Interviewer: The target is a DUF3862 domain-containing protein from the Bacillus cereus group.

Target sequence: MTKAEFEQIQNDMTYEEVVQIIGSEGKLTSESTVADYTTKLYTWKCEGGLGANANITFQNNRVQSKTQFGLE

Starting antibody Fv, numbered sequentially along each chain: VH: QVQLVQSGAEVKKPGSSVKVSCKASGGTFGIILDHWVRQAPGQGLEWIGRIILNSGATNYNQKFKGRATITADKSTSTAYMELSSLRSEDTAVYYCARIYLGTSPPLQYWGQGTLVTVSS VL: QIQLTQSPSSLSASVGDRVTITCSASSSVSLLYWYQQKPGKAPKAWIYNVSNLFSGVPSRFSGSGSGTDYTLTISSLQPEDFATYYCQQLYRPPNTFGGGTKVEIK

In silico complex, binder last:
Amino acid sequence: MTKAEFEQIQNDMTYEEVVQIIGSEGKLTSESTVADYTTKLYTWKCEGGLGANANITFQNNRVQSKTQFGLE
Amino acid sequence: QVQLVQSGAEVKKPGSSVKVSCKASGGTFGIILDHWVRQAPGQGLEWIGRIILNSGATNYNQKFKGRATITADKSTSTAYMELSSLRSEDTAVYYCARIYLGTSPPLQYWGQGTLVTVSS
Amino acid sequence: QIQLTQSPSSLSASVGDRVTITCSASSSVSLLYWYQQKPGKAPKAWIYNVSNLFSGVPSRFSGSGSGTDYTLTISSLQPEDFATYYCQQLYRPPNTFGGGTKVEIK
């Protein structure tokens, strides 16, 4: 994932839409369900500094939040 | 609604380059991805790469990285795929496929295909 | 890269038959598409995200599967369904296609 791709990801996008932008699926690193809400955390390796990565949280298949480290 | 019209068939010699165009008619909305896929005679489909029209961001099949170049012109809603150092095994029909994000499912359209023949 | 093996490579069937086509991935995938292609024509997007039909696709088509094993099923084959069907994975680049399954009239 590049910085430009990360910047195009918006809240309420589906996982499929995110995958279309990035060009690959993320690695599922966490999943939990509390009441009626399923939250999934996906991690991607990214271009940039050493260990560059991004994490995108989906709630019921919609982007809830995104974070990054080391993207350029 | 949307039609993708590709450039015409080409006959090329080994070692040359080809540039195929794909022009969309119809609206431009949301995030748009233009994919390139080829099909050798009697063979299956092979993904070459794609461009995000909005940002110009590209992604390539590693098999074609260094030989394939995907570009786009937003003002004319046209994507291009150039393949260099052509070999006989590059003989194929080359397709563009456009995906519009922002709907469920994403809207997907295909061009009519462009036959590229590489003959020695 | 992830290889997708489709089975069978071809089949002959009669109108009204139930047809099942398989797509087996070399490693686990989750987003899987199906395409229909008729001779001399571009592929058409047919099924997205394993089991969801694109608009205009007849309800006799269905998709299922998870992990490495996926199927496309036609519950009652119609004359317009004779085509080649391809699966595609979106798990990681290159977003490979299966080798195709040609469905022919018996």

All structures and binding effects here are computed, not measured.

What happens in the first round, with VH Leu33His?

Designer: The leucine only grazes target Gln20 and Ile21. Predicted binding is about the same, so the starting design stays. Histidine hydrogen-bonds to the backbone of target Gln20, but the pose shifts and VH Arg50 loses its links to target Glu5 and Ile21. Gains and losses may cancel.

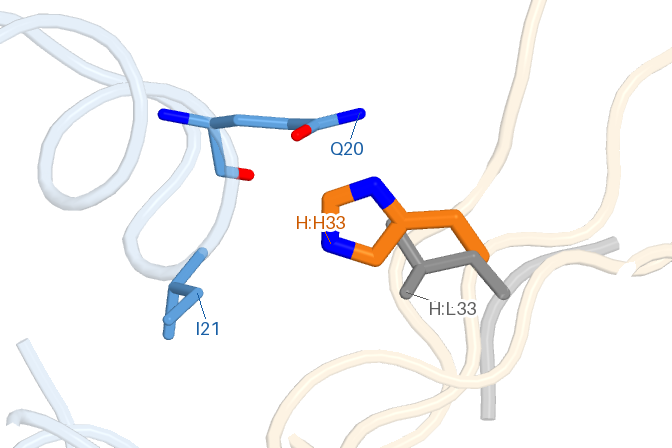
VH Leu33His near target Gln20 and Ile21, with the old binder laid onto the new pose, the old side chain gray, the new one orange and target residues blue. Each close-up shows one of several predicted models, with close polar atoms joined by dashes; only those that persist from model to model count as bonds in the text.

Interviewer: What about VH Ser55Ala?

Designer: This CDR-H2 serine rests against target Gln8. The swap is expected to help and is carried forward. Alanine keeps the same contact, so the contacts alone don't explain the gain. Possibly it avoids partly burying a hydroxyl that lacks a partner.

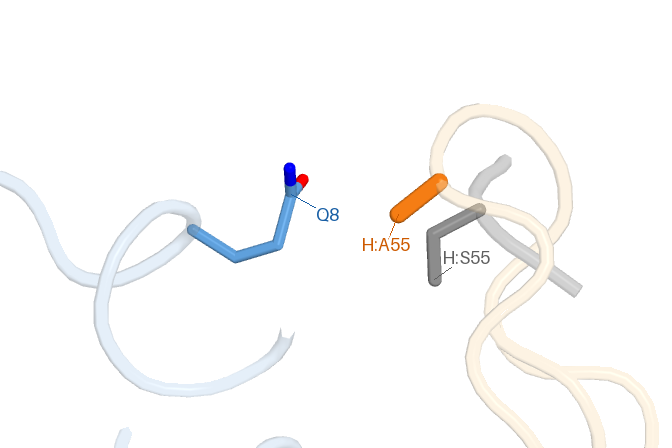
VH Ser55Ala beside target Gln8.

Interviewer: And VH Leu101Phe, in CDR-H3?

Designer: The leucine lies against target Glu17, Gln20 and Ile21, along one helix. Phenylalanine is predicted to diminish binding, so leucine stays. The ring reaches the same residues, but the neighboring VH Gly102 loses its backbone hydrogen bond to target Glu17. The extra bulk probably disturbs how the loop sits.

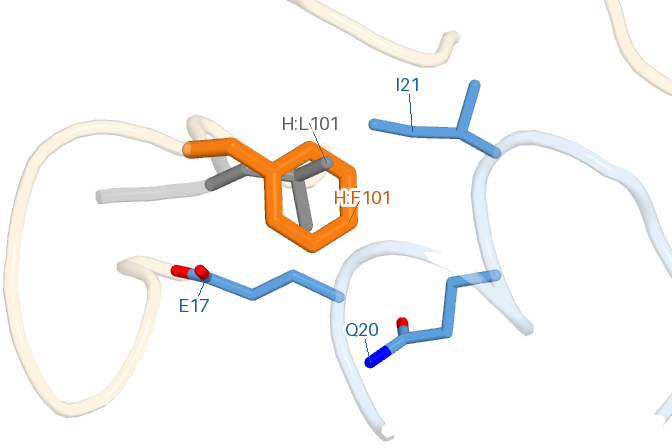
VH Leu101Phe with target Glu17, Gln20 and Ile21.

Interviewer: How does VH Leu101Lys compare?

Designer: It replaces the same leucine on that helix. This swap is expected to hurt badly and is dropped. Lysine only brushes target Glu17, and the VH Gly102 hydrogen bond disappears again. Despite the nearby acid, this spot seems to need a compact nonpolar surface more than a positive charge.

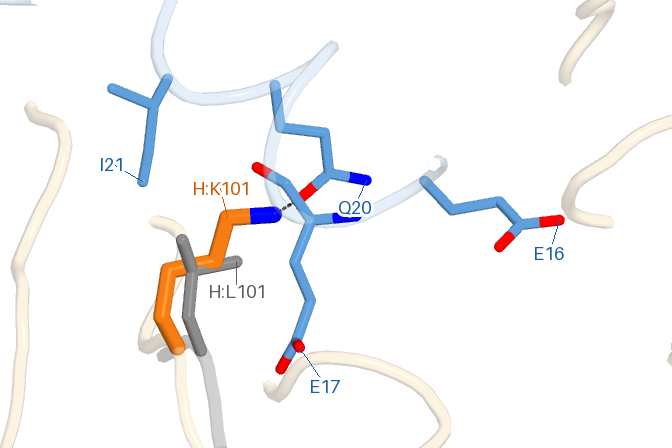
VH Leu101Lys with target Glu16, Glu17, Gln20 and Ile21.

Interviewer: What does VL Ser30Asn + VL Asn95Phe do?

Designer: The CDR-L1 serine hydrogen-bonds to target Glu25 through both backbone and side chain, while the CDR-L3 asparagine bonds to the backbone of target Gly23. Together the swaps are predicted to diminish binding, and neither is kept. VL Asn30 retains only the side-chain bond, and VL Phe95 hardly reaches the glycine. Lost hydrogen bonds may be the cost, but the blame can't be divided.

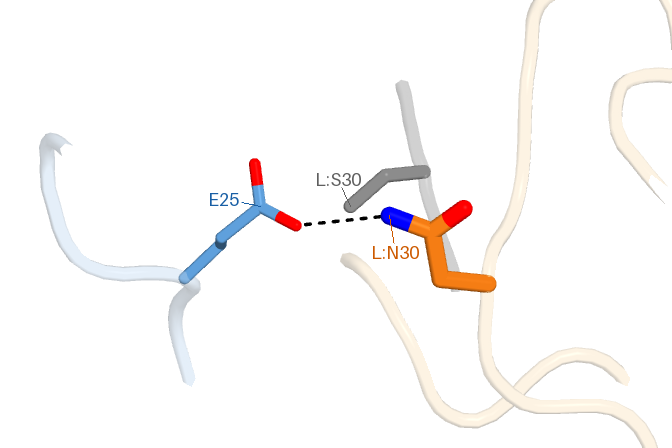
VL Ser30Asn beside target Glu25.

Interviewer: What about VH Arg50Trp?

Designer: This CDR-H2 arginine forms a salt bridge with target Glu5 and a hydrogen bond to the backbone of target Ile21. Tryptophan is predicted to diminish binding sharply, so arginine remains. No reliable pose emerges, leaving the new contacts unknown. Presumably a bulky, neutral ring cannot stand in for arginine's charge and reach.

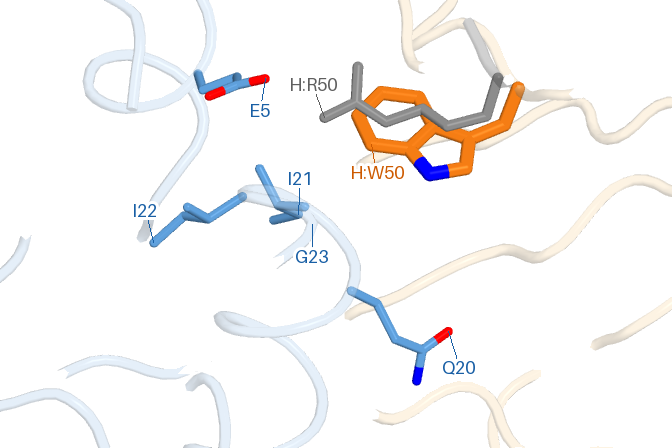
VH Arg50Trp with target Glu5 and Gln20 through Gly23.

Interviewer: How does VH Asn59Arg + VL Leu90Phe fare?

Designer: Both old residues make only faint contact, the CDR-H2 asparagine with target Glu5 and Ile22, and the CDR-L3 leucine with target Val19, Gln20 and Gly23 through Glu25. The pair is predicted to boost binding and joins the best design so far. Arginine forms salt bridges with target Glu5 and Glu47 and bonds to the backbone of target Ile22. Phenylalanine settles against target Val19 and Gln20. Charge pairing, fuller packing or both could be responsible.

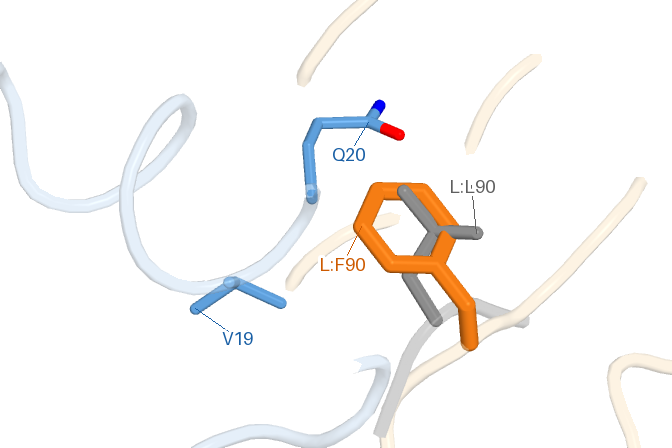
VL Leu90Phe with target Val19 and Gln20.

Interviewer: And VH Arg59Trp?

Designer: That replaces the arginine bridging target Glu5 and Glu47. It is expected to hurt and is set aside. Tryptophan leans on target Gly23 instead, while VH Arg50 loses its salt bridge and VL Tyr91 its backbone bond to target Glu25. Accommodating the large ring may unsettle the wider interface.

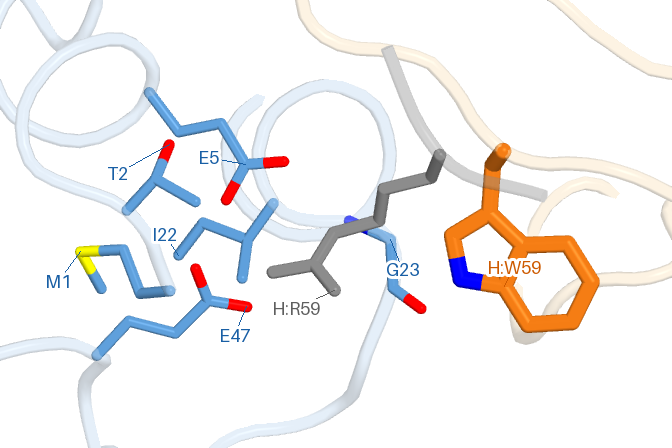
VH Arg59Trp with target residues including Glu5, Ile22, Gly23 and Glu47.

Interviewer: What happens with VH Arg50Val?

Designer: This again removes the arginine holding target Glu5 and the Ile21 backbone. Valine is predicted to diminish binding and isn't kept. It makes no lasting target contact, the pose shifts, and VH Arg59 loses its bridge to target Glu47. With both a small and a large replacement scoring worse, arginine's polar contacts probably matter.

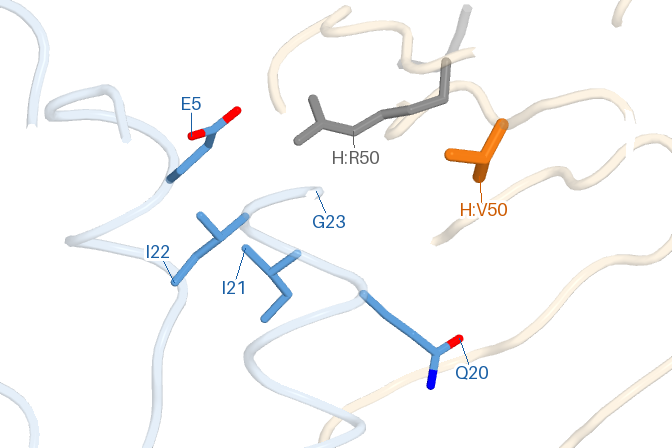
VH Arg50Val with target Glu5 and Gln20 through Gly23.

Interviewer: What about VL Tyr91Ala + VL Asn95Tyr?

Designer: The tyrosine lies against target Glu25, their backbones hydrogen-bonded, and the asparagine now just skims target Gly23. Expected binding hardly changes, so the best design so far stands. Alanine preserves both interactions with the glutamate, and the new tyrosine touches the glycine and bonds to its backbone. Losses elsewhere, including the bridge from VH Arg59 to target Glu47, may offset that gain.

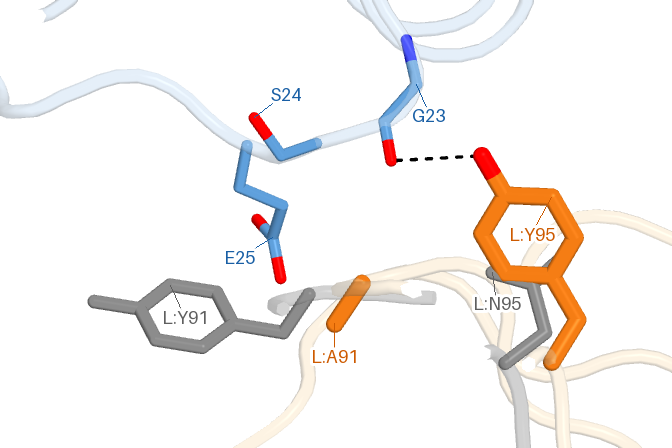
VL Tyr91Ala + VL Asn95Tyr with target Gly23, Ser24 and Glu25.

Interviewer: And VL Tyr91Asn alone?

Designer: It replaces that same CDR-L3 tyrosine against target Glu25. This swap is predicted to boost binding and is carried forward. Asparagine keeps the backbone bond and adds a side-chain hydrogen bond to the glutamate, which VL Arg92 now also touches. A short amide seems better placed than a long ring to pair with this acid.

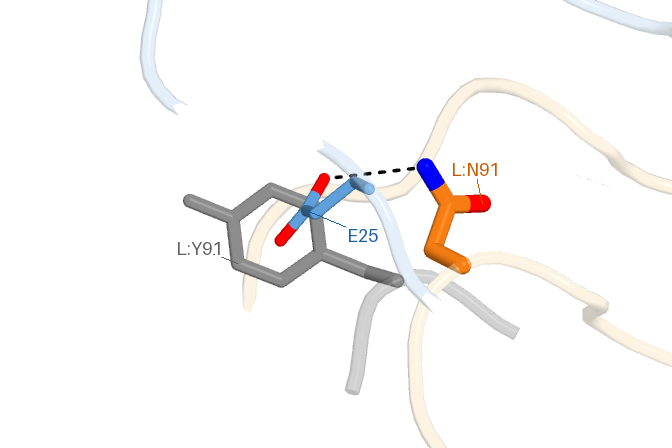
VL Tyr91Asn beside target Glu25.

Interviewer: What comes of VH Arg59Asn + VH Pro105Arg?

Designer: The arginine engages target Glu5, Glu47 and the Ile22 backbone, while the CDR-H3 proline has no consistent target contact. The pair is predicted to be roughly neutral and isn't adopted. Asparagine only grazes target Ile22 and Gly23, and VH Arg105 finds no stable partner. The contacts don't explain why losing salt bridges costs so little. They may be dispensable, or the second swap may compensate.

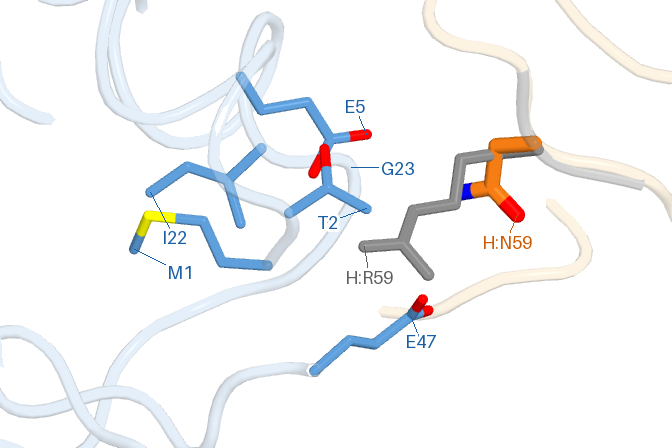
VH Arg59Asn with target residues including Glu5, Ile22, Gly23 and Glu47.

Interviewer: How about VH Ala55His?

Designer: The alanine sits against target Gln8. Histidine is expected to hurt, so alanine stays. The ring touches target Ala4 and Gln8 and hydrogen-bonds to the latter, so the contacts give no clear reason. As with serine, burying a polar group here may cost more than it returns.

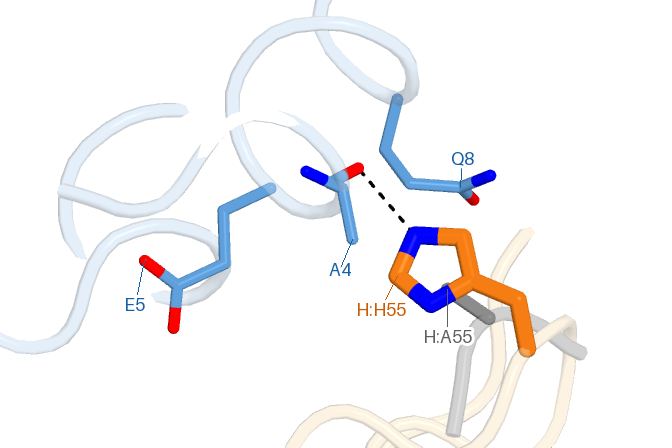
VH Ala55His with target Ala4, Glu5 and Gln8.

Interviewer: What does VL Tyr33His do?

Designer: This CDR-L1 tyrosine hydrogen-bonds to target Gln20. Little change in binding is predicted, and tyrosine is retained. Histidine scarcely reaches the glutamine, while VL Phe90 regains contact with target Val19. The hydrogen bond may be minor, or its loss balanced by that packing.

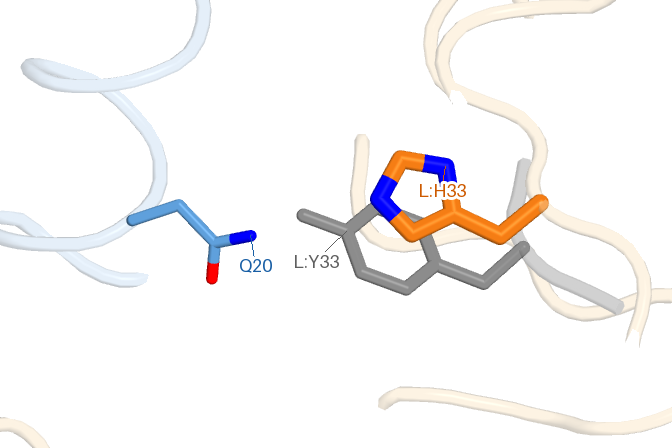
VL Tyr33His beside target Gln20.

Interviewer: And VL Arg92Lys?

Designer: The CDR-L3 arginine rests against target Glu25 and forms a salt bridge with it. Lysine is expected neither to help nor to hurt appreciably, so arginine stays. Both interactions survive, suggesting that either positive side chain serves.

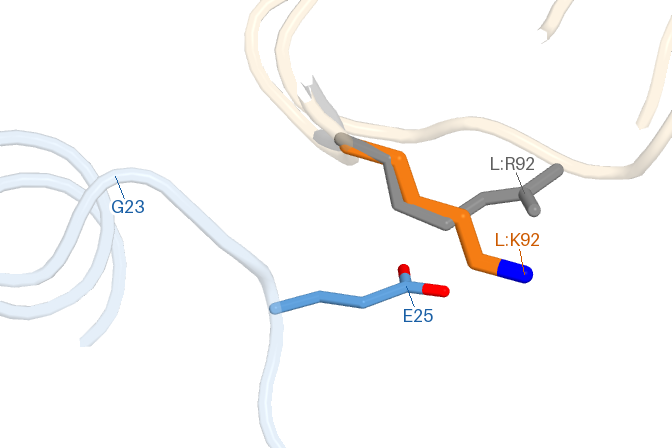
VL Arg92Lys with target Gly23 and Glu25.

Interviewer: Which design is best overall?

Designer: The one carrying VH Ser55Ala + VH Asn59Arg + VL Leu90Phe + VL Tyr91Asn. Together these swaps are predicted to boost binding greatly over the start, and the interface is modelled with confidence.

Its sequence: VH: QVQLVQSGAEVKKPGSSVKVSCKASGGTFGIILDHWVRQAPGQGLEWIGRIILNAGATRYNQKFKGRATITADKSTSTAYMELSSLRSEDTAVYYCARIYLGTSPPLQYWGQGTLVTVSS VL: QIQLTQSPSSLSASVGDRVTITCSASSSVSLLYWYQQKPGKAPKAWIYNVSNLFSGVPSRFSGSGSGTDYTLTISSLQPEDFATYYCQQFNRPPNTFGGGTKVEIK

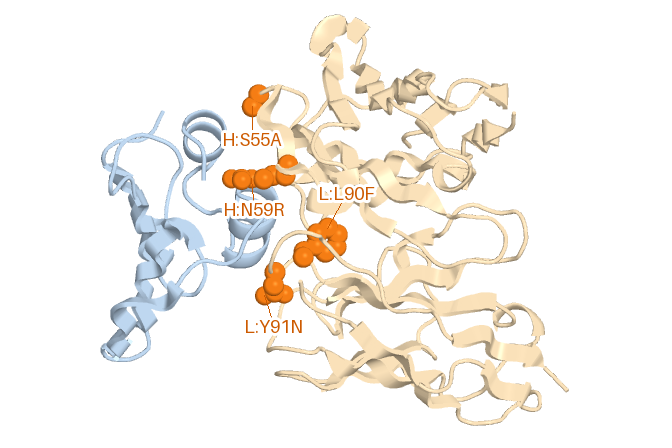
The final complex, with the target pale blue, the binder pale orange and side chains that differ from the start as orange spheres.

Interviewer: What does this target want from a binder?

Designer: The predictions favor nonpolar packing on the target helix around Gln20 and Ile21, with polar partners for the surrounding glutamates. That means leucine at VH 101 against the helix, arginine at VH 50 for target Glu5 and the nearby backbone, and a small alanine at VH 55 against target Gln8. For target Glu25, they favor asparagine at VL 91 and accept arginine or lysine at VL 92. Arginine at VH 59 and phenylalanine at VL 90 are favored as a pair, with their separate shares unresolved.

They disfavor tryptophan or valine at VH 50, tryptophan at VH 59, histidine at VH 55, phenylalanine or especially lysine at VH 101, and the combination of VL Asn30 and VL Phe95. Fit appears to count for more than added bulk or charge, even on this acidic surface.